# Side-chain changes in a minibinder for oligoribonuclease

The target is bacterial oligoribonuclease.

Target sequence: MADELKLVWIDLEMTGLDPDVDSILEIACIITGPDLEPLDQYEAVIKTSNEQLAKMNDFVRDMHTRNGLLERVKQAETTIEEAQAKTLDLVKRHCAEREGVLAGNSIHQDRRFLYRYMPQLEAWLHYRQVDVSSFKLLARAWYPDLAKYGKADKDHTALADIKESINELRYYREHILR

Starting binder sequence: MSLEEMAEFLKAEIEKMVEKGYSEEEVRAQVQYLVRFFFKYYGSGPDEEDKEDEMYEELIKYLKDLLEKRKASQ

Co-folded model of the target and the binder:
């Protein structure tokens, strides 16, 4: 097969971890091939109603206030529908229907939100996924003497978080999968 | 926010929940949720998961101590 694996890296920032009551505040997406080099990217902060923002508990609200996300959300004009459409356009430029494989850290949590709030994007992705946290767990269990991956920088954006997840997967490729 | 500041913030959250009458099980679930949320955003370094576990255990110990004190006051 001439086609190579295409990874659709997504990170979401949310009002909480329950897609039944919480909303997406930011989406970032990076496309890579199997070499893990970025091919394309998109990011948007999503306009979110005051009603939905009020559902955040005080702790989550304080976190998003301190990292600056709530101020960016207050100024955001991109709707969730527009963010889905633009993310989907990005994925379609690189992937055929159901070809792009969702990737990230604890990516199953993000996928629950995509299913609920960006169903057209979710439906375009392959049903399988690559979860960097799976490699983290197995590396700790099977290679206890291997130095743990440490994130070098905690930039409070979804795009920066994806770049760290890619770097973490590179670490495992170099140290436990080769 | 430092790990110490976060732990103190979460202890205050625990106190609010206990005062509102949440069960120990409900408070434990919320503590686990918030600790995971914090480490998603502020976790760093090679021992991140160990620090997350340590914070969770510290907060659960705090909860148990708080509940025991309230029983002694009845």
């Amino acid at each position: 097969m001439a086609d190579e694996l295409k990874l659709v890296w997504i990170d979401l920032e949310m009002t909480g971890l329950d897609p039944d009551v919480d909303s997406i505040l930011e989406i970032a997406c990076i496309i890579t091939g199997p070499d893990l080099e970025p091919l394309d990217q998109y990011e948007a902060v999503i306009k979110t109603s005051n009603e939905q923002l009020a559902k955040m508990n005080d702790f989550v609200r304080d976190m998003h206030t301190r990292n600056g996300l709530l101020e960016r959300v207050k100024q955001a004009e991109t709707t969730i529908e527009e963010a889905q459409a633009k993310t989907l356009d990005l994925v379609k430029r690189h992937c055929a229907e159901r070809e792009g494989v969702l990737a990230g850290n604890s990516i199953h949590q993000d996928r629950r939100f995509l299913y609920r709030y960006m169903p057209q994007l979710e439906a375009w992705l392959h049903y399988r996924q690559v979860d960097v946290s799976s490699f983290k767990l197995l590396a700790r269990a099977w290679y206890p003497d291997l130095a743990k991956y440490g994130k070098a920088d905690k930039d409070h954006t979804a795009l920066a978080d994806i770049k760290e997840s890619i770097n973490e997967l590179r670490y495992y490729r170099e140290h436990i999968l080769r | 926010m430092s790990l110490e500041e976060m732990a103190e913030f979460l202890k205050a959250e625990i106190e609010k929940m206990v005062e509102k009458g949440y069960s120990e099980e409900e408070v434990r679930a919320q503590v686990q949720y918030l600790v995971r949320f914090f480490f998603k955003y502020y976790g760093s370094g090679p021992d991140e998961e160990d620090k997350e576990d340590e914070m969770y255990e510290e907060l659960i110990k705090y909860l148990k101590d708080l509940l025991e004190k309230r029983k002694a006051s009845q």

All structures and binding effects described here are computed predictions, not measurements.

## F9M

Does F9M, in the binder's first helix, favour binding or disfavour it?

Prediction: Favours it. The starting design has no reliable placement on the target, whereas M9 rests against target F59. Flexible methionine may fit this aromatic ring more easily than phenylalanine does. This mutant becomes the reference, the best design so far, on which the next is built.

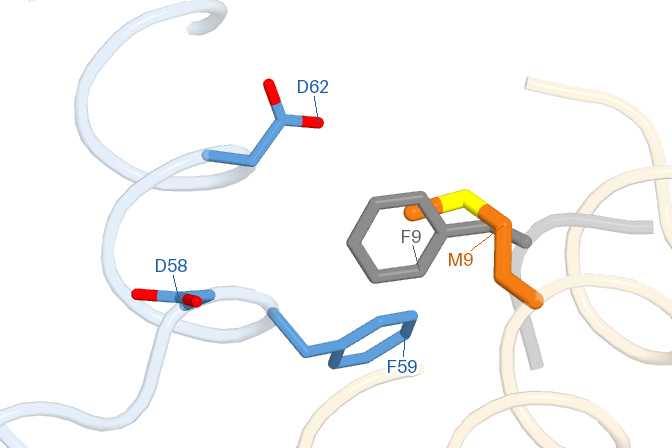
F9M near target D58, F59 and D62, with the old side chain gray, the new one orange and target residues blue. Here and below, any dashes link polar atoms that lie close in one sampled model; the text counts only contacts that most of the models share.

## M6A

Does binding rise after M6A, in the same helix?

Prediction: Yes, it rises. Alanine still touches target F59, while binder M1 now reaches target F59 and M63, and binder E5 forms a salt bridge with target R66. The smaller side chain may let the helix settle closer. M6A joins the reference.

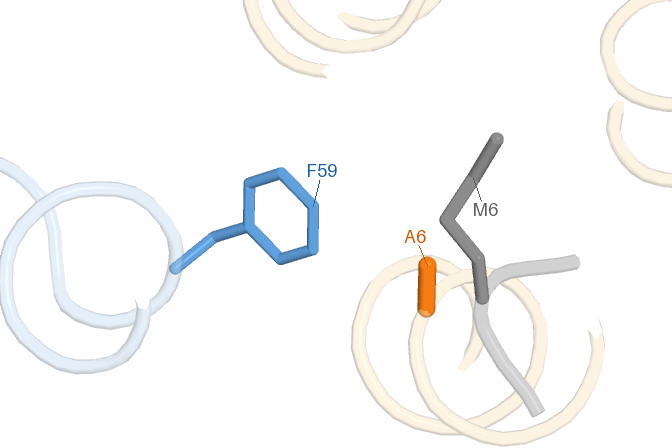
M6A beside target F59.

## L34Q+Y42W+S44T

Does binding go up, go down or stay flat with these substitutions in helix 2 and the following loop?

Prediction: Down. Q34 stays against target F59 and adds a hydrogen bond to N57. W42 trades tyrosine's contact with target H156 for R66 and loses a hydrogen bond to the M63 backbone, while T44 shifts from target D153 to K154. Binder M1 and A6 both leave F59. Poorer coverage of that ring may matter, but no single substitution can be blamed, and none is kept.

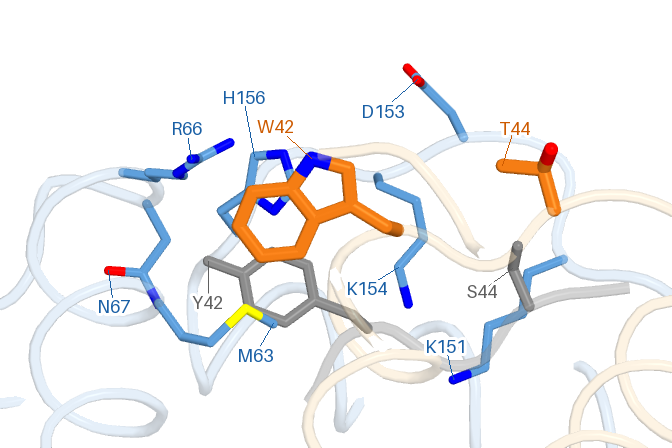
Y42W and S44T near target M63, R66, D153, K154 and H156.

## Y41Q

Does Y41Q, in helix 2, help binding or hinder it?

Prediction: Neither, it seems. Glutamine gives up tyrosine's hydrogen bond to the target M14 backbone and bonds to target E13 and N67 instead. Binder Y33, F37 and K40 each lose a contact along target M14 to G16, which may offset the gain. The reference keeps Y41.

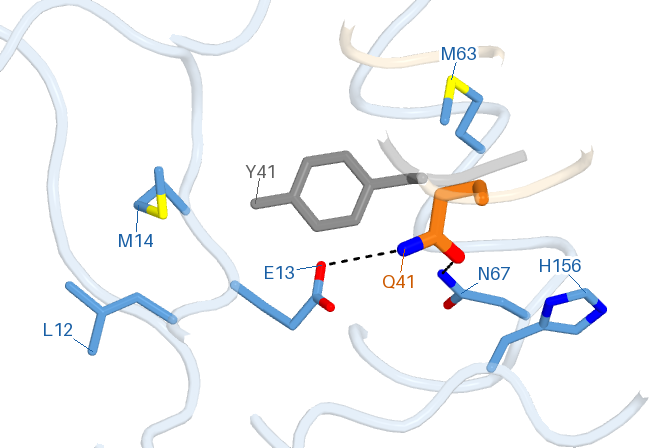
Y41Q among target E13, M14, M63, N67 and H156.

## E49K

Is binding stronger after E49K, in helix 3?

Prediction: No, it falls. Glutamate forms a salt bridge with target R140, whereas lysine sets one positive charge against another, a likely source of repulsion. Binder G45 also loses its backbone hydrogen bond to target K151. E49 stays.

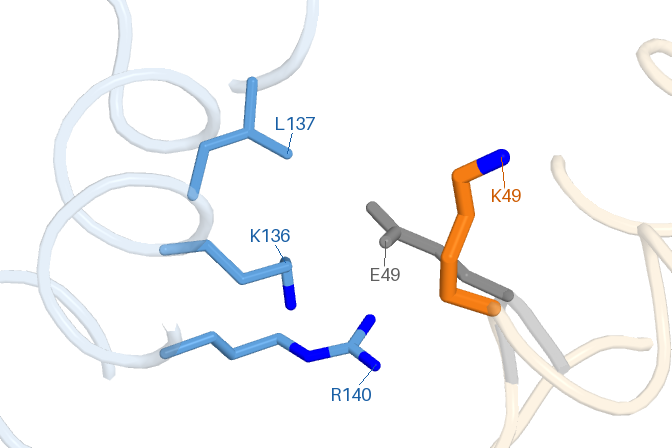
E49K near target K136, L137 and R140.

## Y33F+L34M+F37L

Which way does binding move with these three substitutions in helix 2?

Prediction: Up. F33 lacks tyrosine's hydrogen bond to the target L17 backbone but spreads across target M14 to L17 and V60. M34 remains on target F59. L37 leaves the T15 to L17 loop, keeping target V60 and M63 and adding H64.

Elsewhere, binder E13 reaches target N57 and the F59 backbone, and binder K40 pairs with target E13, although the contacts that arrived with M6A are lost. The nonpolar face seems to fit better as a whole, and all three enter the reference together.

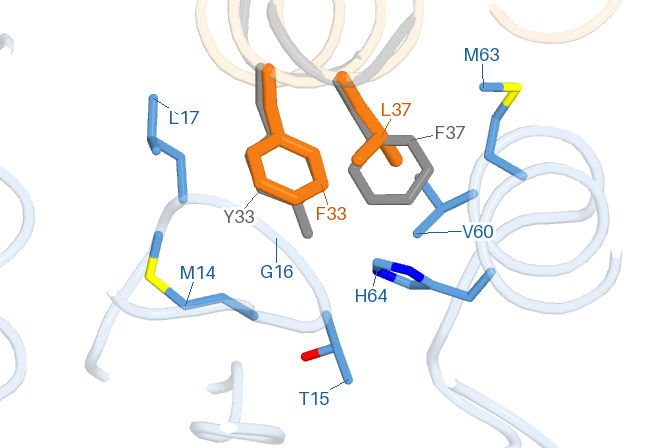
Y33F and F37L near target M14 to L17, V60, M63 and H64, with the old binder laid onto the new pose.

## Q30R

Does Q30R, earlier in helix 2, favour or disfavour binding?

Prediction: Neither, apparently. Glutamine only grazes target D22 and N57, and arginine finds no lasting partner, despite the acidic D22 nearby. Binder M34 gains a contact with target V60, to no clear effect. Q30 stays.

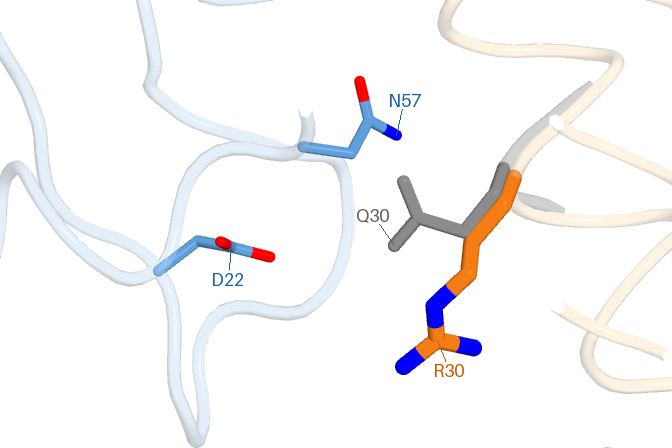
Q30R near target D22 and N57.

## D50Y

Does binding improve after D50Y, in helix 3?

Prediction: No, it stays flat. Aspartate's salt bridge with target K148 gives way to a glancing touch from tyrosine. That ion pair seems to contribute little, as is common for exposed ones. The reference keeps D50.

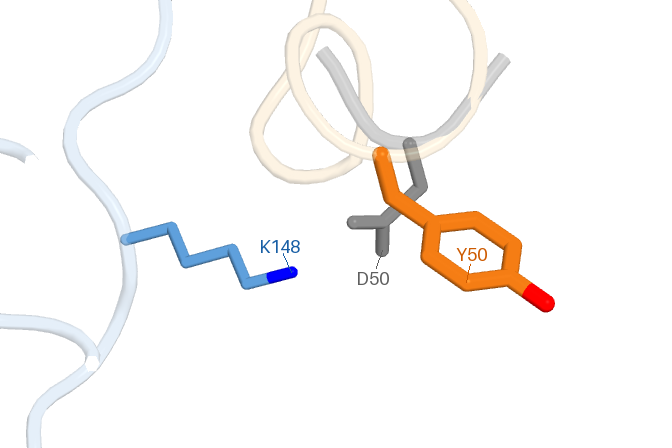
D50Y beside target K148.

## Y41Q revisited

With F33, M34 and L37 now in the binder, does Y41Q send binding up, down or nowhere?

Prediction: Up. Here tyrosine hydrogen-bonds to target E13 and leans on N67 and H156. Glutamine instead bonds to target N67 and the M63 backbone, and its own backbone bonds to H156. The backbones of binder F39 and G45 also gain hydrogen bonds to target K151.

A smaller side chain may let this region close up, though apparently only with suitable neighbours, since the same substitution made no clear difference earlier. Q41 joins the reference.

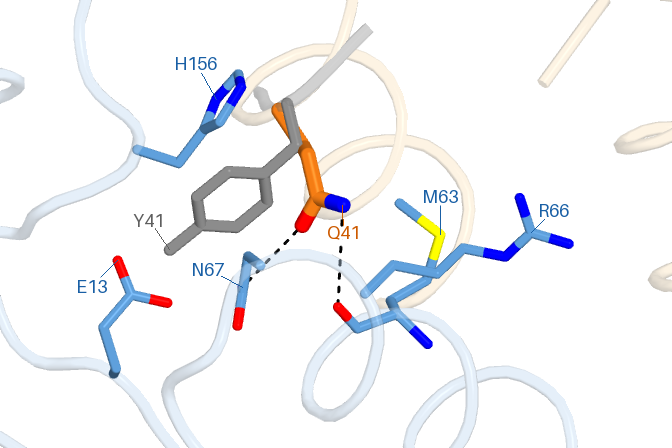
Y41Q among target E13, M63, R66, N67 and H156.

## Q41I

Is Q41I good or bad for binding?

Prediction: Neither, it seems. Isoleucine sits against target M63, N67 and H156 without glutamine's hydrogen bonds, while binder Y42 gains one to target R66. This suggests that size may matter more here than those particular bonds. The reference retains Q41.

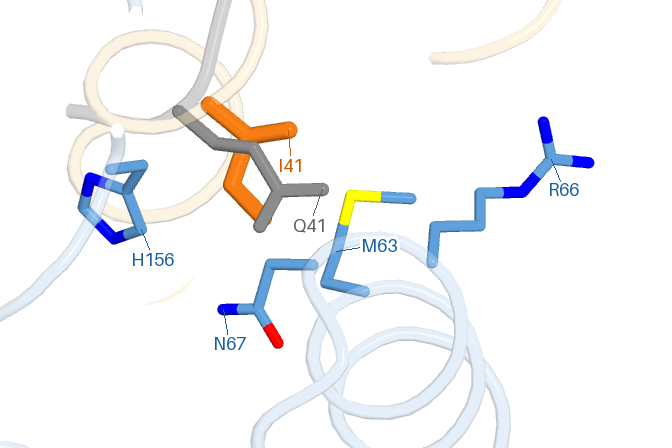
Q41I among target M63, R66, N67 and H156.

## L37Y+F38E+Y42R

Does binding rise with these three substitutions in helix 2?

Prediction: No, it falls. Y37 hydrogen-bonds to target E13 and the M14 backbone, and E38 forms a salt bridge with target R66. However, position 37 leaves target V60, and positions 38 and 42 both leave M63, with R42 merely brushing target K151 and D153. The new polar contacts probably cannot repay the lost nonpolar packing, though the individual effects cannot be separated. All three are dropped.

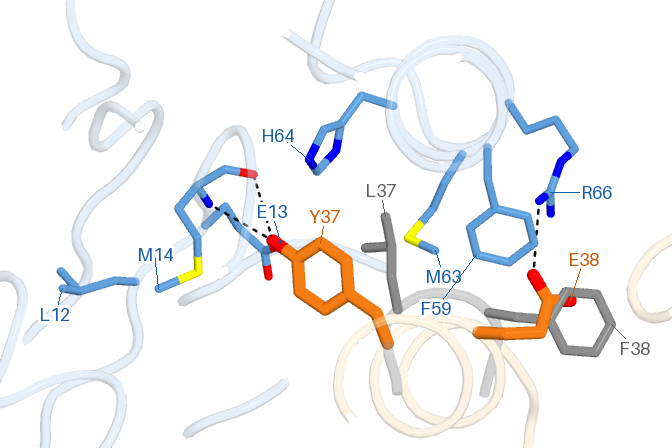
L37Y and F38E near target E13, M14, F59, M63, H64 and R66.

## A29Q+P46A+E49Q

Is binding up, down or flat after these substitutions in helix 2, the following loop and helix 3?

Prediction: Flat. Position 29 hardly meets target L17 either way. A46 keeps proline's contact with target K148 but loses G150, and Q49 only skims target K136 and R140, where glutamate rested on K136. Taken with E49K, this hints that a neutral residue is tolerated at 49 better than a positive one. The reference is unchanged.

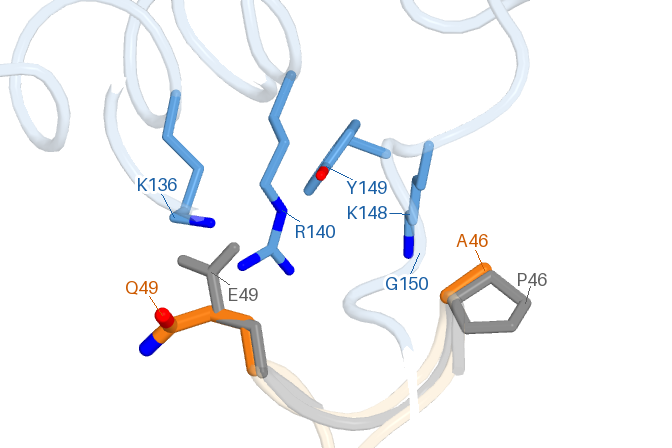
P46A and E49Q near target K136, R140, K148 and G150.

## M17Y

Does M17Y, in helix 1, favour binding or disfavour it?

Prediction: Favours it. Methionine has no lasting contact with the target, whereas tyrosine hydrogen-bonds to target N57. Binder K40 also regains a contact with target D161. The added bond plausibly helps because no existing packing is sacrificed for it. Y17 is carried forward.

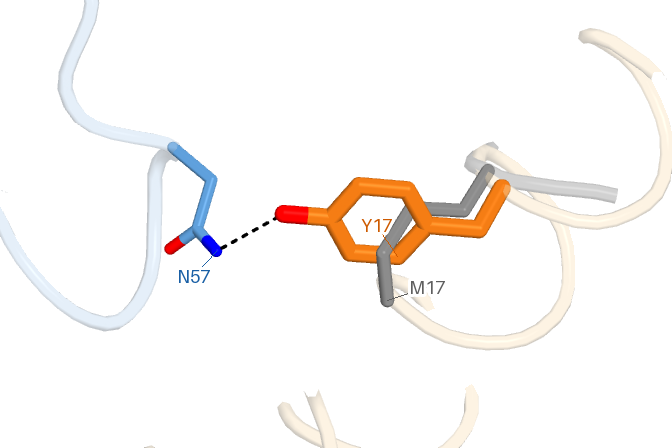
M17Y beside target N57.

## L37F

Does binding rise when L37F restores the original residue?

Prediction: No, it stays flat. Both side chains lie against target V60, M63 and H64, so this site seems to accept either, and leucine alone is unlikely to explain the earlier gain from Y33F+L34M+F37L. Binder R36 is no longer close to the like charge of target K151, without evident benefit. L37 stays.

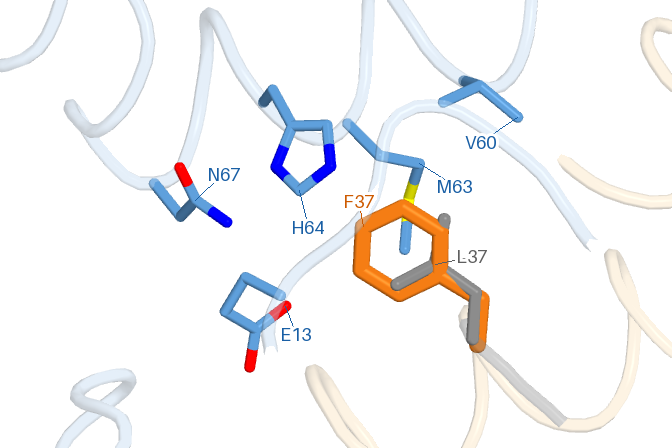
L37F beside target V60, M63 and H64.

## L66A

How does L66A, in helix 3, affect binding: up, down or flat?

Prediction: Flat. Neither leucine nor alanine holds a contact with the target. Binder K40 loses its salt bridge with target D161 and binder Q41 its packing on target H156, remote changes that have no obvious explanation. The reference keeps L66.

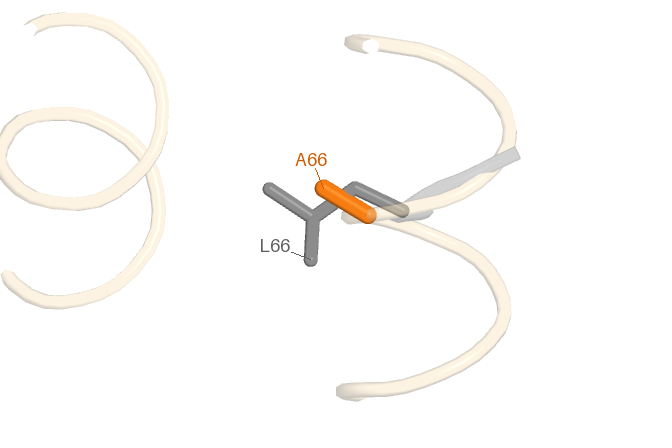
L66A, with no target residue close enough to be drawn.

## What the target favours

The best design overall is the M17Y mutant, carrying M6A+F9M+M17Y+Y33F+L34M+F37L+Y41Q. It has a confidently modelled interface and is predicted to bind far better than the start.

Final binder sequence: MSLEEAAEMLKAEIEKYVEKGYSEEEVRAQVQFMVRLFFKQYGSGPDEEDKEDEMYEELIKYLKDLLEKRKASQ

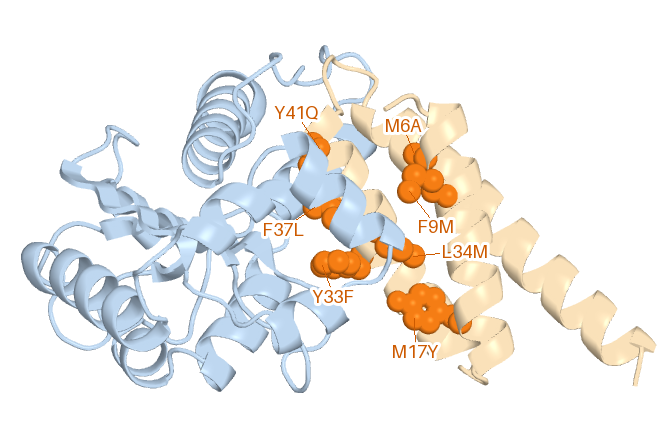
The final complex, with the target pale blue, the binder pale orange and side chains that differ from the start as orange spheres.

The predictions favour nonpolar coverage of target F59, V60 and M63. Binder M9, L10, M34 and F38 surround F59, F33 spans V60 and the G16–L17 loop, and either leucine or phenylalanine serves at 37. Alanine is preferred to methionine at 6, and with these neighbours position 41 suits glutamine or isoleucine better than tyrosine.

Polar contacts border this core. Binder Y17 bonds to target N57, binder K40 pairs with target D11, E13 and D161, and the backbone around the end of helix 2 holds target K151. Acidic residues in helix 3 face target K136, R140, K148 and K151, though not every salt bridge appears necessary.

The predictions argue against a positive charge at 49 and against combinations that trade packing on target F59, V60 or M63 for polar contacts. The substitutions tried at binder positions 29, 30 and 66, which scarcely reach the target, offer no expected gain.